# Designing a minibinder against an NlpC/P60 domain-containing protein

The site on this NlpC/P60 domain-containing protein posed a problem of mixed chemistry. Aromatic and aliphatic side chains lay among charged and polar ones, many of them on loops. A binder had to cover the nonpolar surface while finding partners for any polar groups that it cut off from water.

The target sequence was: MMNPIVAEAYTWLGTPHVNQAKVKGKGVDCGMLLIACLENAGYVEKGAIKVAPYSNEWHLHHSSEWFLNVVEKYCDRVPLSDIKPGDFLLYKYGRCVSHGAVYVGDGHVIHALVEQGVVMTDINDVMFLDAKGRSRLHGVYRFRR

The starting design, a helical minibinder of 82 residues, was: MEKERRELRKKVEEFVEKLKNEGFTKDQIIDILDAEEKLLLNRLHKLIHSDKNSPEDQERFRQFMIVAPQVFDALVNEVESQ

Structure prediction before any mutation:
């Protein structure tokens, strides 16, 4: 049956992108979407995942991996070949892991994009490729029970 | 696709020179280029998937999406090496 994280992710489709927001239908960013899915699926208590305020340019700051560090605190990395609906995909844009998406099965992800909001995208979309045509995928992460 | 690459490279080169003239450091310019690349990819993704654009325009936007990482990576490397 449908994974609770996947079921939750579908309810966010069409929510506008707003940095640091987590209000369904009004605003969310890529990191807060993942947190919202964990909270509303009942996997973590609301407010339990602490995220310091960050700027729109948070992905640009140097050797900081704050996004990846938060995900690794609550999730285990799993092989791409073992990906399952409800897993998170983390991508590197620039010098750090700076984008996240929810795998919803059948080769699709749900994620929040600047200026588009929450949309469904094919996992093989060219937007996920780097200069050499390789995937920007850093890793697949599964919530640690 | 080569036309799209040349067009994009010219625009990004002009942007880099503007940033240098405004006194941005090497690391600042690289950070700005990384951010601009991501924003451009997001905008191109929207344009590719909009039914308001013709299939011909969608394909041209897709060509820009393919070359954008190449152009930005090349210019980031040039800035980094200076």
């Amino acid at each position: 049956m449908m994974n609770p994280i996947v079921a939750e992710a579908y309810t966010w489709l069409g929510t506008p992108h707003v940095n640091q927001a987590k209000v369904k239908g009004k605003g969310v960013d890529c990191g807060m979407l993942l947190i919202a899915c964990l909270e509303n699926a009942g996997y973590v208590e609301k407010g339990a995942i602490k995220v310091a305020p960050y700027s729109n340019e948070w992905h640009l700051h140097h050797s900081s991996e704050w996004f990846l560090n938060v995900v690794e605190k609550y999730c285990d990395r799993v092989p791409l070949s073992d990906i399952k609906p409800g897993d998170f995909l983390l991508y590197k844009y620039g010098r750090c892991v700076s984008h996240g998406a929810v795998y919803v099965g059948d080769g699709h992800v749900i994620h929040a994009l600047v200026e588009q909001g929450v949309v469904m995208t094919d996992i093989n979309d060219v937007m996920f490729l780097d200069a050499k045509g390789r995937s920007r995928l850093h890793g697949v992460y599964r919530f640690r029970r | 696709m080569e036309k799209e690459r040349r067009e994009l490279r010219k625009k990004v080169e002009e942007f880099v020179e503007k940033l240098k003239n405004e006194g941005f450091t090497k690391d600042q310019i690289i950070d700005i280029l990384d951010a601009e690349e991501k924003l451009l990819l997001n905008r191109l993704h929207k344009l590719i998937h909009s039914d308001k654009n013709s299939p011909e325009d969608q394909e041209r936007f897709r060509q820009f999406m393919i070359v954008a990482p190449q152009v930005f990576d090349a210019l980031v490397n040039e800035v980094e090496s200076q």

None of these binders was made or assayed, so all structures and binding effects are predictions. Each mutant carried one change and was compared with the template, meaning the best design up to that point.

## The contacts around target Arg95, Met127 and Gln116

The first change, Ile30→Glu, replaced a residue on binder helix 2 that rested against target Arg95. Predicted binding was greatly reduced, and the mutant could not be placed on the target with confidence. Although glutamate can pair with arginine, the isoleucine may have served to cover the nonpolar stretch of that side chain, a job poorly suited to a carboxylate.

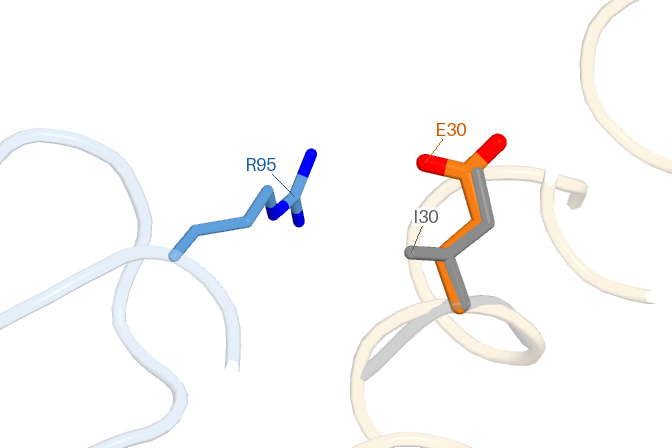
Ile30→Glu is overlaid on the template's pose beside target Arg95, with the old side chain in gray, the new one in orange and the target residue in blue. Each close-up shows one of several predicted models, with close polar atoms joined by dashes; only those that persist from model to model count as bonds in the text.

Ile30→Asp put a shorter acid in place of the same contact with target Arg95. This mutant also had far lower predicted affinity and no reliable bound structure. Aspartate offers even less hydrocarbon than glutamate and is a poor helix former, and either property could have contributed.

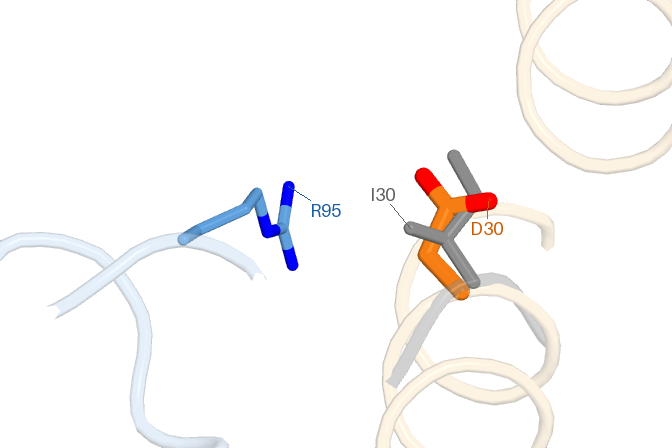
Ile30→Asp is superimposed on the template's pose, next to target Arg95.

On binder helix 3, Met65 lay against target Val126 and Met127, and Met65→Tyr exchanged its flexible chain for an aromatic ring. Predicted affinity was much lower than the template's. The binding geometry became uncertain, possibly because a broad, rigid ring could not adapt to the space that methionine had occupied.

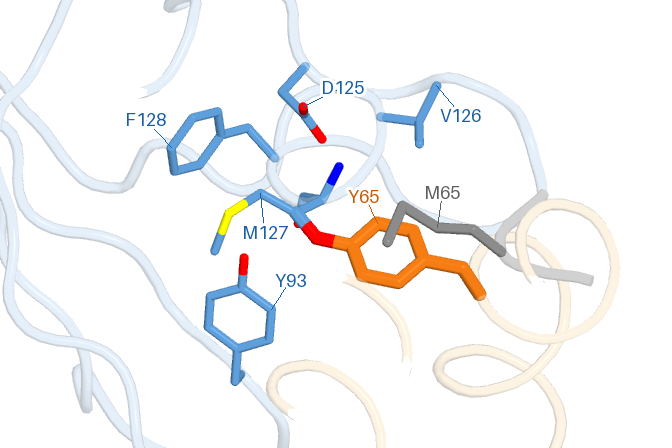
Met65→Tyr is shown with target Tyr93, Asp125, Val126, Met127 and Phe128.

Lys46→Arg kept the positive charge at a helix 2 position that leaned on target Gln116. The change sharply reduced predicted binding and left no dependable model of the complex. The wider guanidinium group may have fitted less well than the slender lysine, but there were no contacts to confirm this.

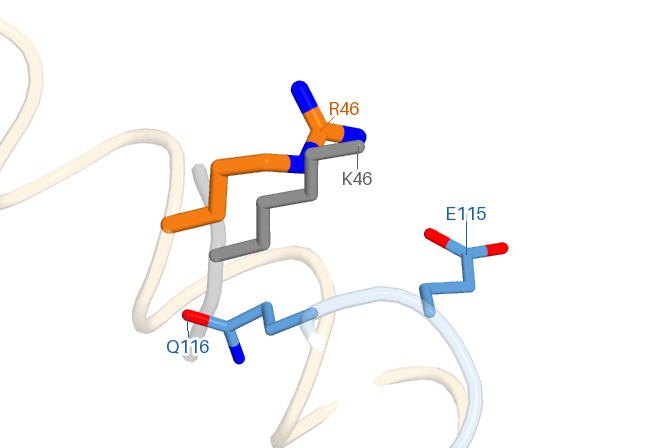
Lys46→Arg appears beside target Glu115 and Gln116.

With Ile30→Lys, a positive charge took the place of the isoleucine touching target Arg95. Predicted binding was heavily reduced, and no convincing arrangement of the two proteins emerged. Repulsion from the arginine could have played a part, but both acids had also fared badly. The simpler inference was that position 30 needed nonpolar bulk, either for the interface or for the binder's own fold.

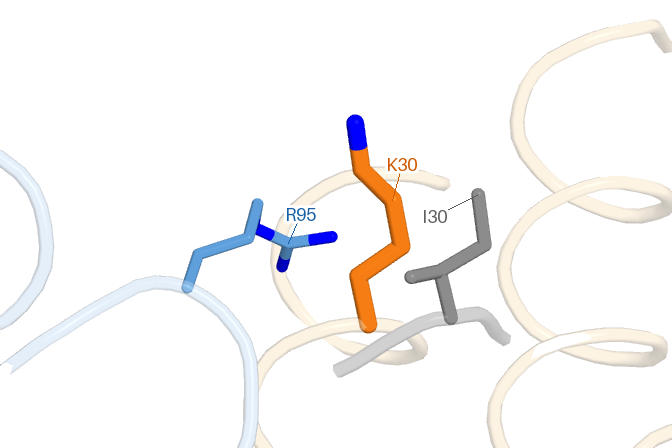
Ile30→Lys is drawn next to target Arg95.

The neighboring binder residue, Asp31, touched target Leu60, and Asp31→Leu made it nonpolar. The result was a far lower predicted affinity, with the binder's position unresolved. A leucine facing another leucine is chemically reasonable, so the original contact did not explain the loss.

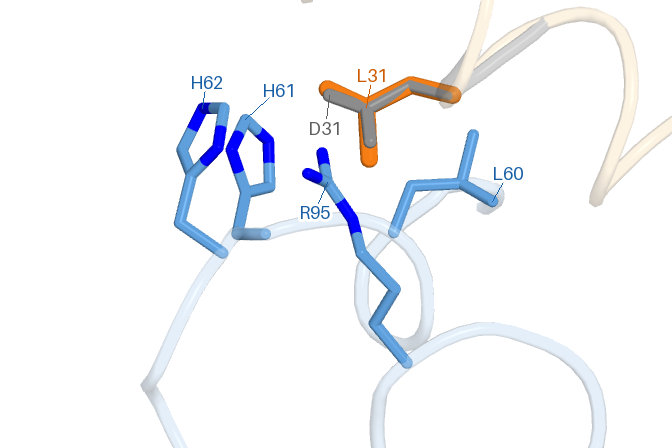
Asp31→Leu is laid onto the template's pose among target Leu60, His61, His62 and Arg95.

## The C-terminal half of helix 2

Asn42→Leu removed the amide side chain from a binder residue joined to target Gln116 by a backbone hydrogen bond. Predicted binding was reduced by a wide margin, and the complex could not be modelled reliably. Leucine is close to asparagine in shape but has no polar side-chain atoms, which suggested that polarity mattered here.

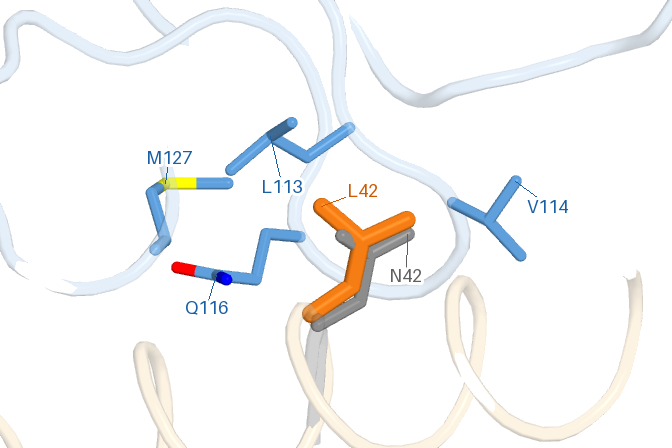
Asn42→Leu is overlaid on the template's pose with target Leu113, Val114, Gln116 and Met127.

Two turns farther along, binder His49 formed a hydrogen bond with target Asp125. Changing it, as His49→Gln, gave a much lower predicted affinity and no trustworthy placement. Glutamine can also donate hydrogen bonds, so the ring's geometry or its ability to carry a positive charge may have suited the aspartate better. The starting design remained the template.

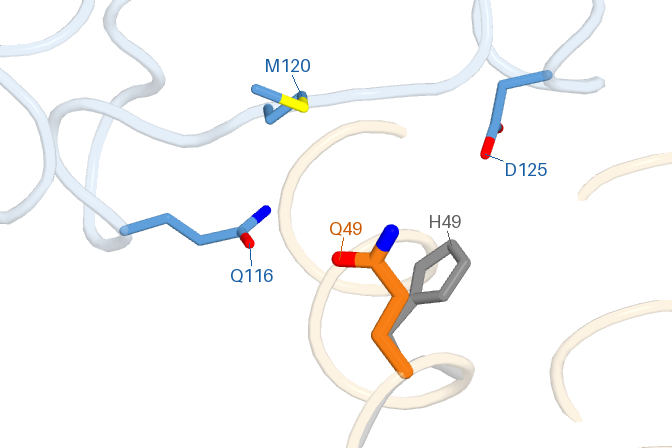
His49→Gln is superimposed on the template's pose near target Gln116, Met120 and Asp125.

## The loop before helix 2 and the central contacts

Phe24→Lys altered the binder loop between helices 1 and 2, where the phenylalanine had no lasting contact with the target. Predicted binding was greatly improved, and this mutant became the template. The lysine made no steady contact either, so the effect was presumably indirect. A charged side chain may have suited the loop better, or helped it to position the helices.

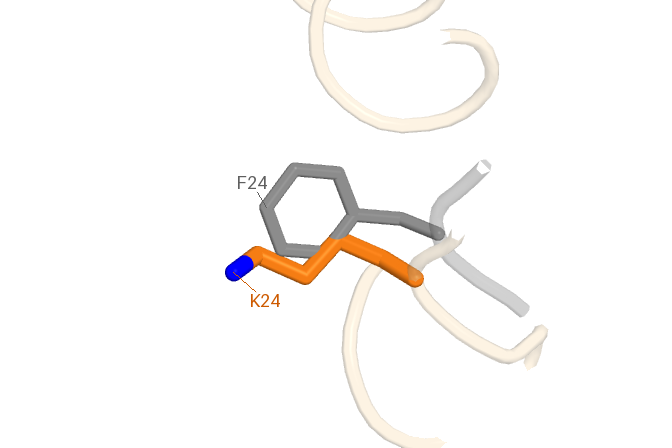
Phe24→Lys is shown with no target residue near enough to draw.

Lys38→Arg changed a helix 2 residue that lay against target Tyr93 and His99 and hydrogen-bonded to the backbone of target Ser98. Predicted binding was essentially unchanged, and the template kept its lysine. The arginine preserved the Tyr93 contact and the backbone bond, and it added hydrogen bonds to Ser98 and His99. Elsewhere, binder Asn42 lost its packing against target Leu113, as did binder Arg43 against target Glu115. These gains and losses may have cancelled.

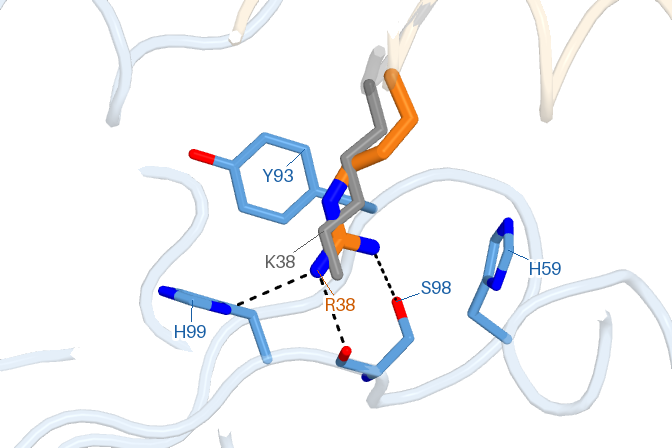
Lys38→Arg is drawn with target His59, Tyr93, Ser98 and His99.

His45→Lys replaced a helix 2 residue that, in the starting design, hydrogen-bonded to target Gln116 and Asp125 and nestled against Thr121 and Met127. The mutant's predicted affinity was far lower, and its bound structure was uncertain. Lysine could in principle have paired with the aspartate, but it probably could not stand in for a compact ring that packs flat and both donates and accepts hydrogen bonds.

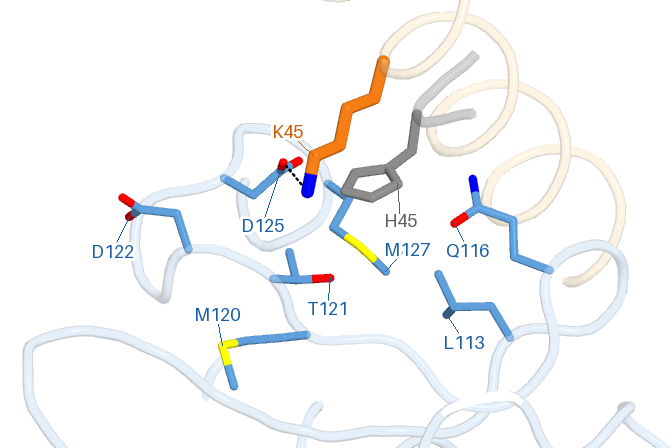
His45→Lys appears among target Leu113, Gln116, Met120, Thr121, Asp122, Asp125 and Met127.

## Helix 1 and the edge near target His59

Phe15→Leu put a smaller hydrophobic side chain on binder helix 1, at a position with no persistent target contact. Predicted affinity was higher, and the change joined Lys24 in the template. Leu15 did not engage the target either, and binder Pro69 lost its contact with target Asp130. The contacts did not account for the gain, which may have come from better packing among the binder's helices.

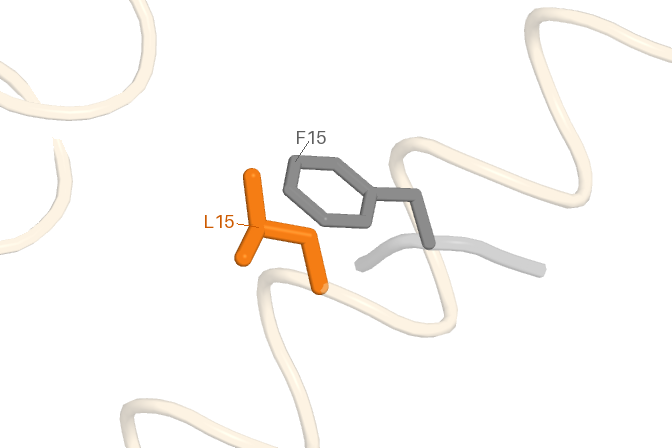
Phe15→Leu is shown without target residues, as none lies close enough.

Glu36→Asp shortened an acidic side chain on helix 2 that had no regular partner on the target. Predicted binding stayed about the same, so the change was not carried forward. The aspartate likewise formed no steady contact, and with the charge preserved there was probably little for the interface to register.

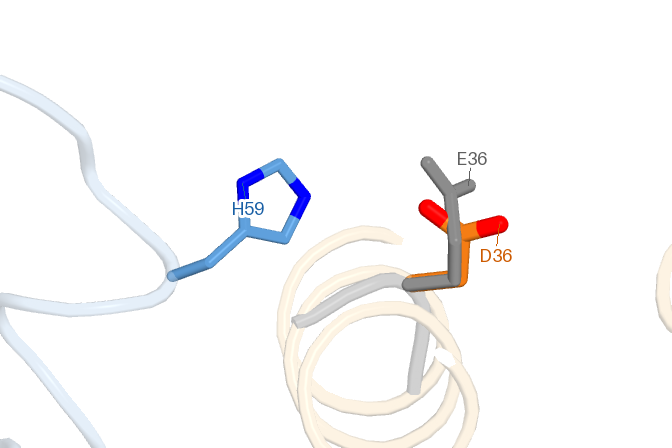
Glu36→Asp is drawn with target His59.

In the current template, binder Asp31 touched target Leu60 and also formed a salt bridge with target Arg95. Introducing an aromatic ring, as Asp31→Phe, left predicted binding effectively unchanged, and Asp31 was retained. The ring settled against target Trp58 and His59 instead. Binder Lys38 gained a hydrogen bond to target His99, and binder Glu80 took up a salt bridge with Arg95, while binder Asp27 lost its backbone hydrogen bond to that arginine.

The new interactions plausibly made up for the old ones. Leucine may have been less able to pack against the target's rings, but it had been tried on an earlier template, so the two results were not directly comparable.

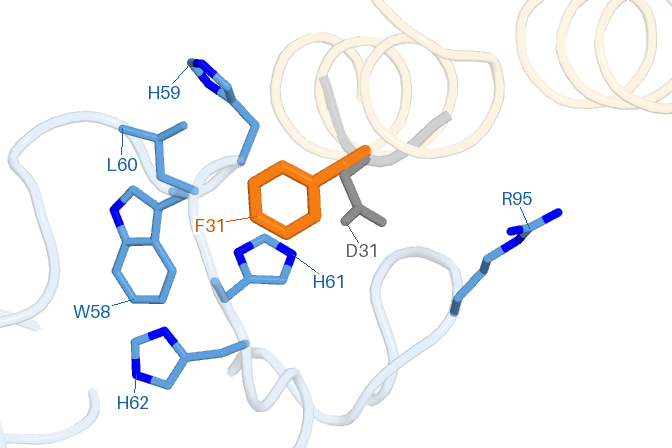
Asp31→Phe is shown with target Trp58, His59, Leu60, His61, His62 and Arg95.

## The nonpolar patches at target Val126 and Tyr93

Met65→Trp placed the largest side chain where the binder's methionine met target Val126 and Met127. Predicted binding was severely reduced, and no credible complex was obtained. As with tyrosine, the likely cause was a ring too bulky for the gap between helix 3 and the target.

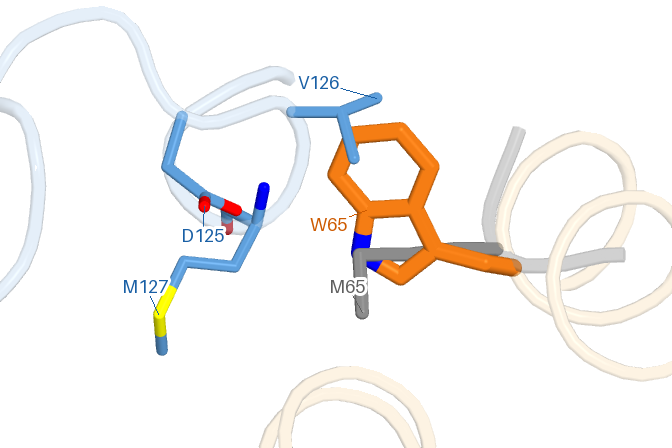
Met65→Trp is laid onto the template's pose beside target Asp125, Val126 and Met127.

Met65→Ala cut the same side chain, which spanned target Val126 and Met127, down to a methyl group. Predicted affinity was far higher, making this mutant the new template. The alanine still touched Val126 but no longer reached Met127, and binder His45 gained a hydrogen bond to target Thr121. Together with the tyrosine and tryptophan results, this suggested that even methionine had crowded the site, and that a small residue let the neighboring contacts settle more favorably.

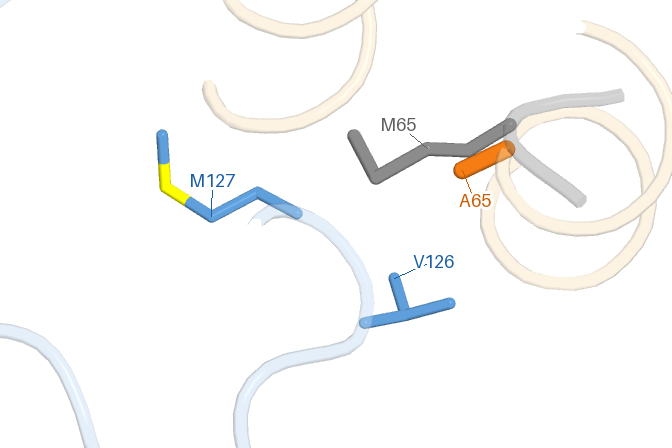
Met65→Ala appears next to target Val126 and Met127.

Lys38→Phe substituted an uncharged ring for the binder lysine that lay along target Tyr93 and His99 and bonded to the Ser98 backbone. There was no appreciable difference in predicted affinity, and Lys38 stayed in the template. The phenylalanine gave up the hydrogen bond but contacted target Leu60 as well as Tyr93 and His99, and binder Asn42 gained a hydrogen bond to the backbone of target Val114. Lysine, arginine and phenylalanine all lay against Tyr93, so that shared packing may have mattered more than charge.

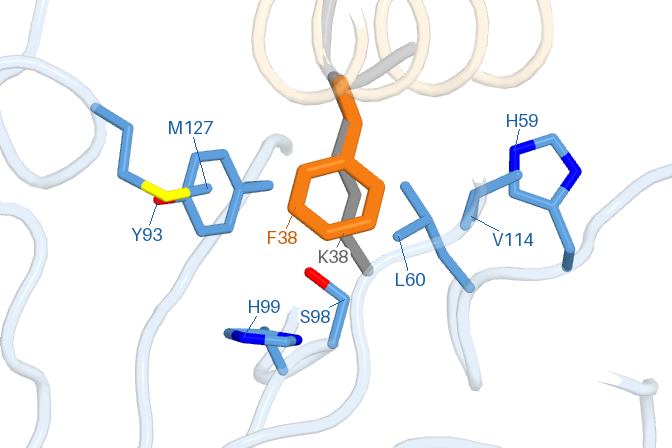
Lys38→Phe is drawn among target His59, Leu60, Tyr93, Ser98, His99, Val114 and Met127.

## The interface as a whole

The best design combined Phe15→Leu, Phe24→Lys and Met65→Ala. Its predicted affinity was far higher than that of the starting design, and its interface was modelled with confidence.

Its sequence was: MEKERRELRKKVEELVEKLKNEGKTKDQIIDILDAEEKLLLNRLHKLIHSDKNSPEDQERFRQFAIVAPQVFDALVNEVESQ

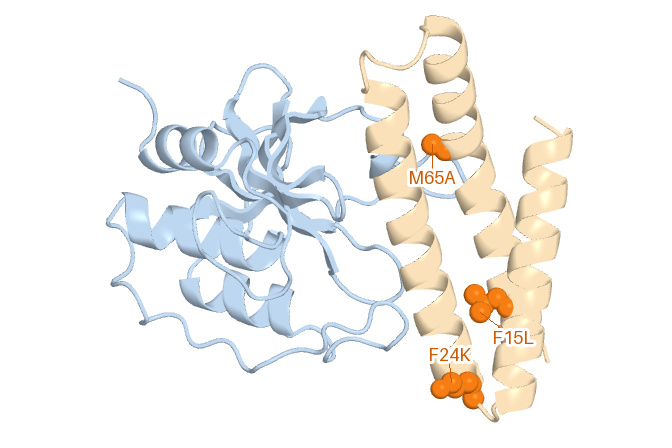
The final complex is shown with the target in pale blue, the binder in pale orange and the side chains that differ from the start as orange spheres.

Binder helix 2 carried most of the modelled interface. Its Asp27 and Asp31 formed salt bridges with target Arg95, its Glu37 with target Arg136, and its Arg43 with target Glu115. Binder Leu39 and Leu41 covered target Val114 and Tyr93, respectively, while binder His45 sat among target Leu113, Gln116, Thr121 and Met127. Helix 3 added packing against target Val126 and Ala131.

The predictions favored a nonpolar isoleucine at binder position 30, a small alanine at 65, and keeping the polar set of Asn42, His45, Lys46 and His49. Position 38 accepted long or aromatic side chains that reached target Tyr93, and position 31 accepted aspartate or phenylalanine. Away from the interface, Leu15 and Lys24 were preferred to phenylalanine.

The predictions argued against a charge of either sign at 30, large rings at 65, leucine at 31 or 42, and lysine at 45. Even the mild changes to arginine at 46 and glutamine at 49 were disfavored, although, like many of these changes, they were tried only on the starting design, which may have had little margin for disturbance.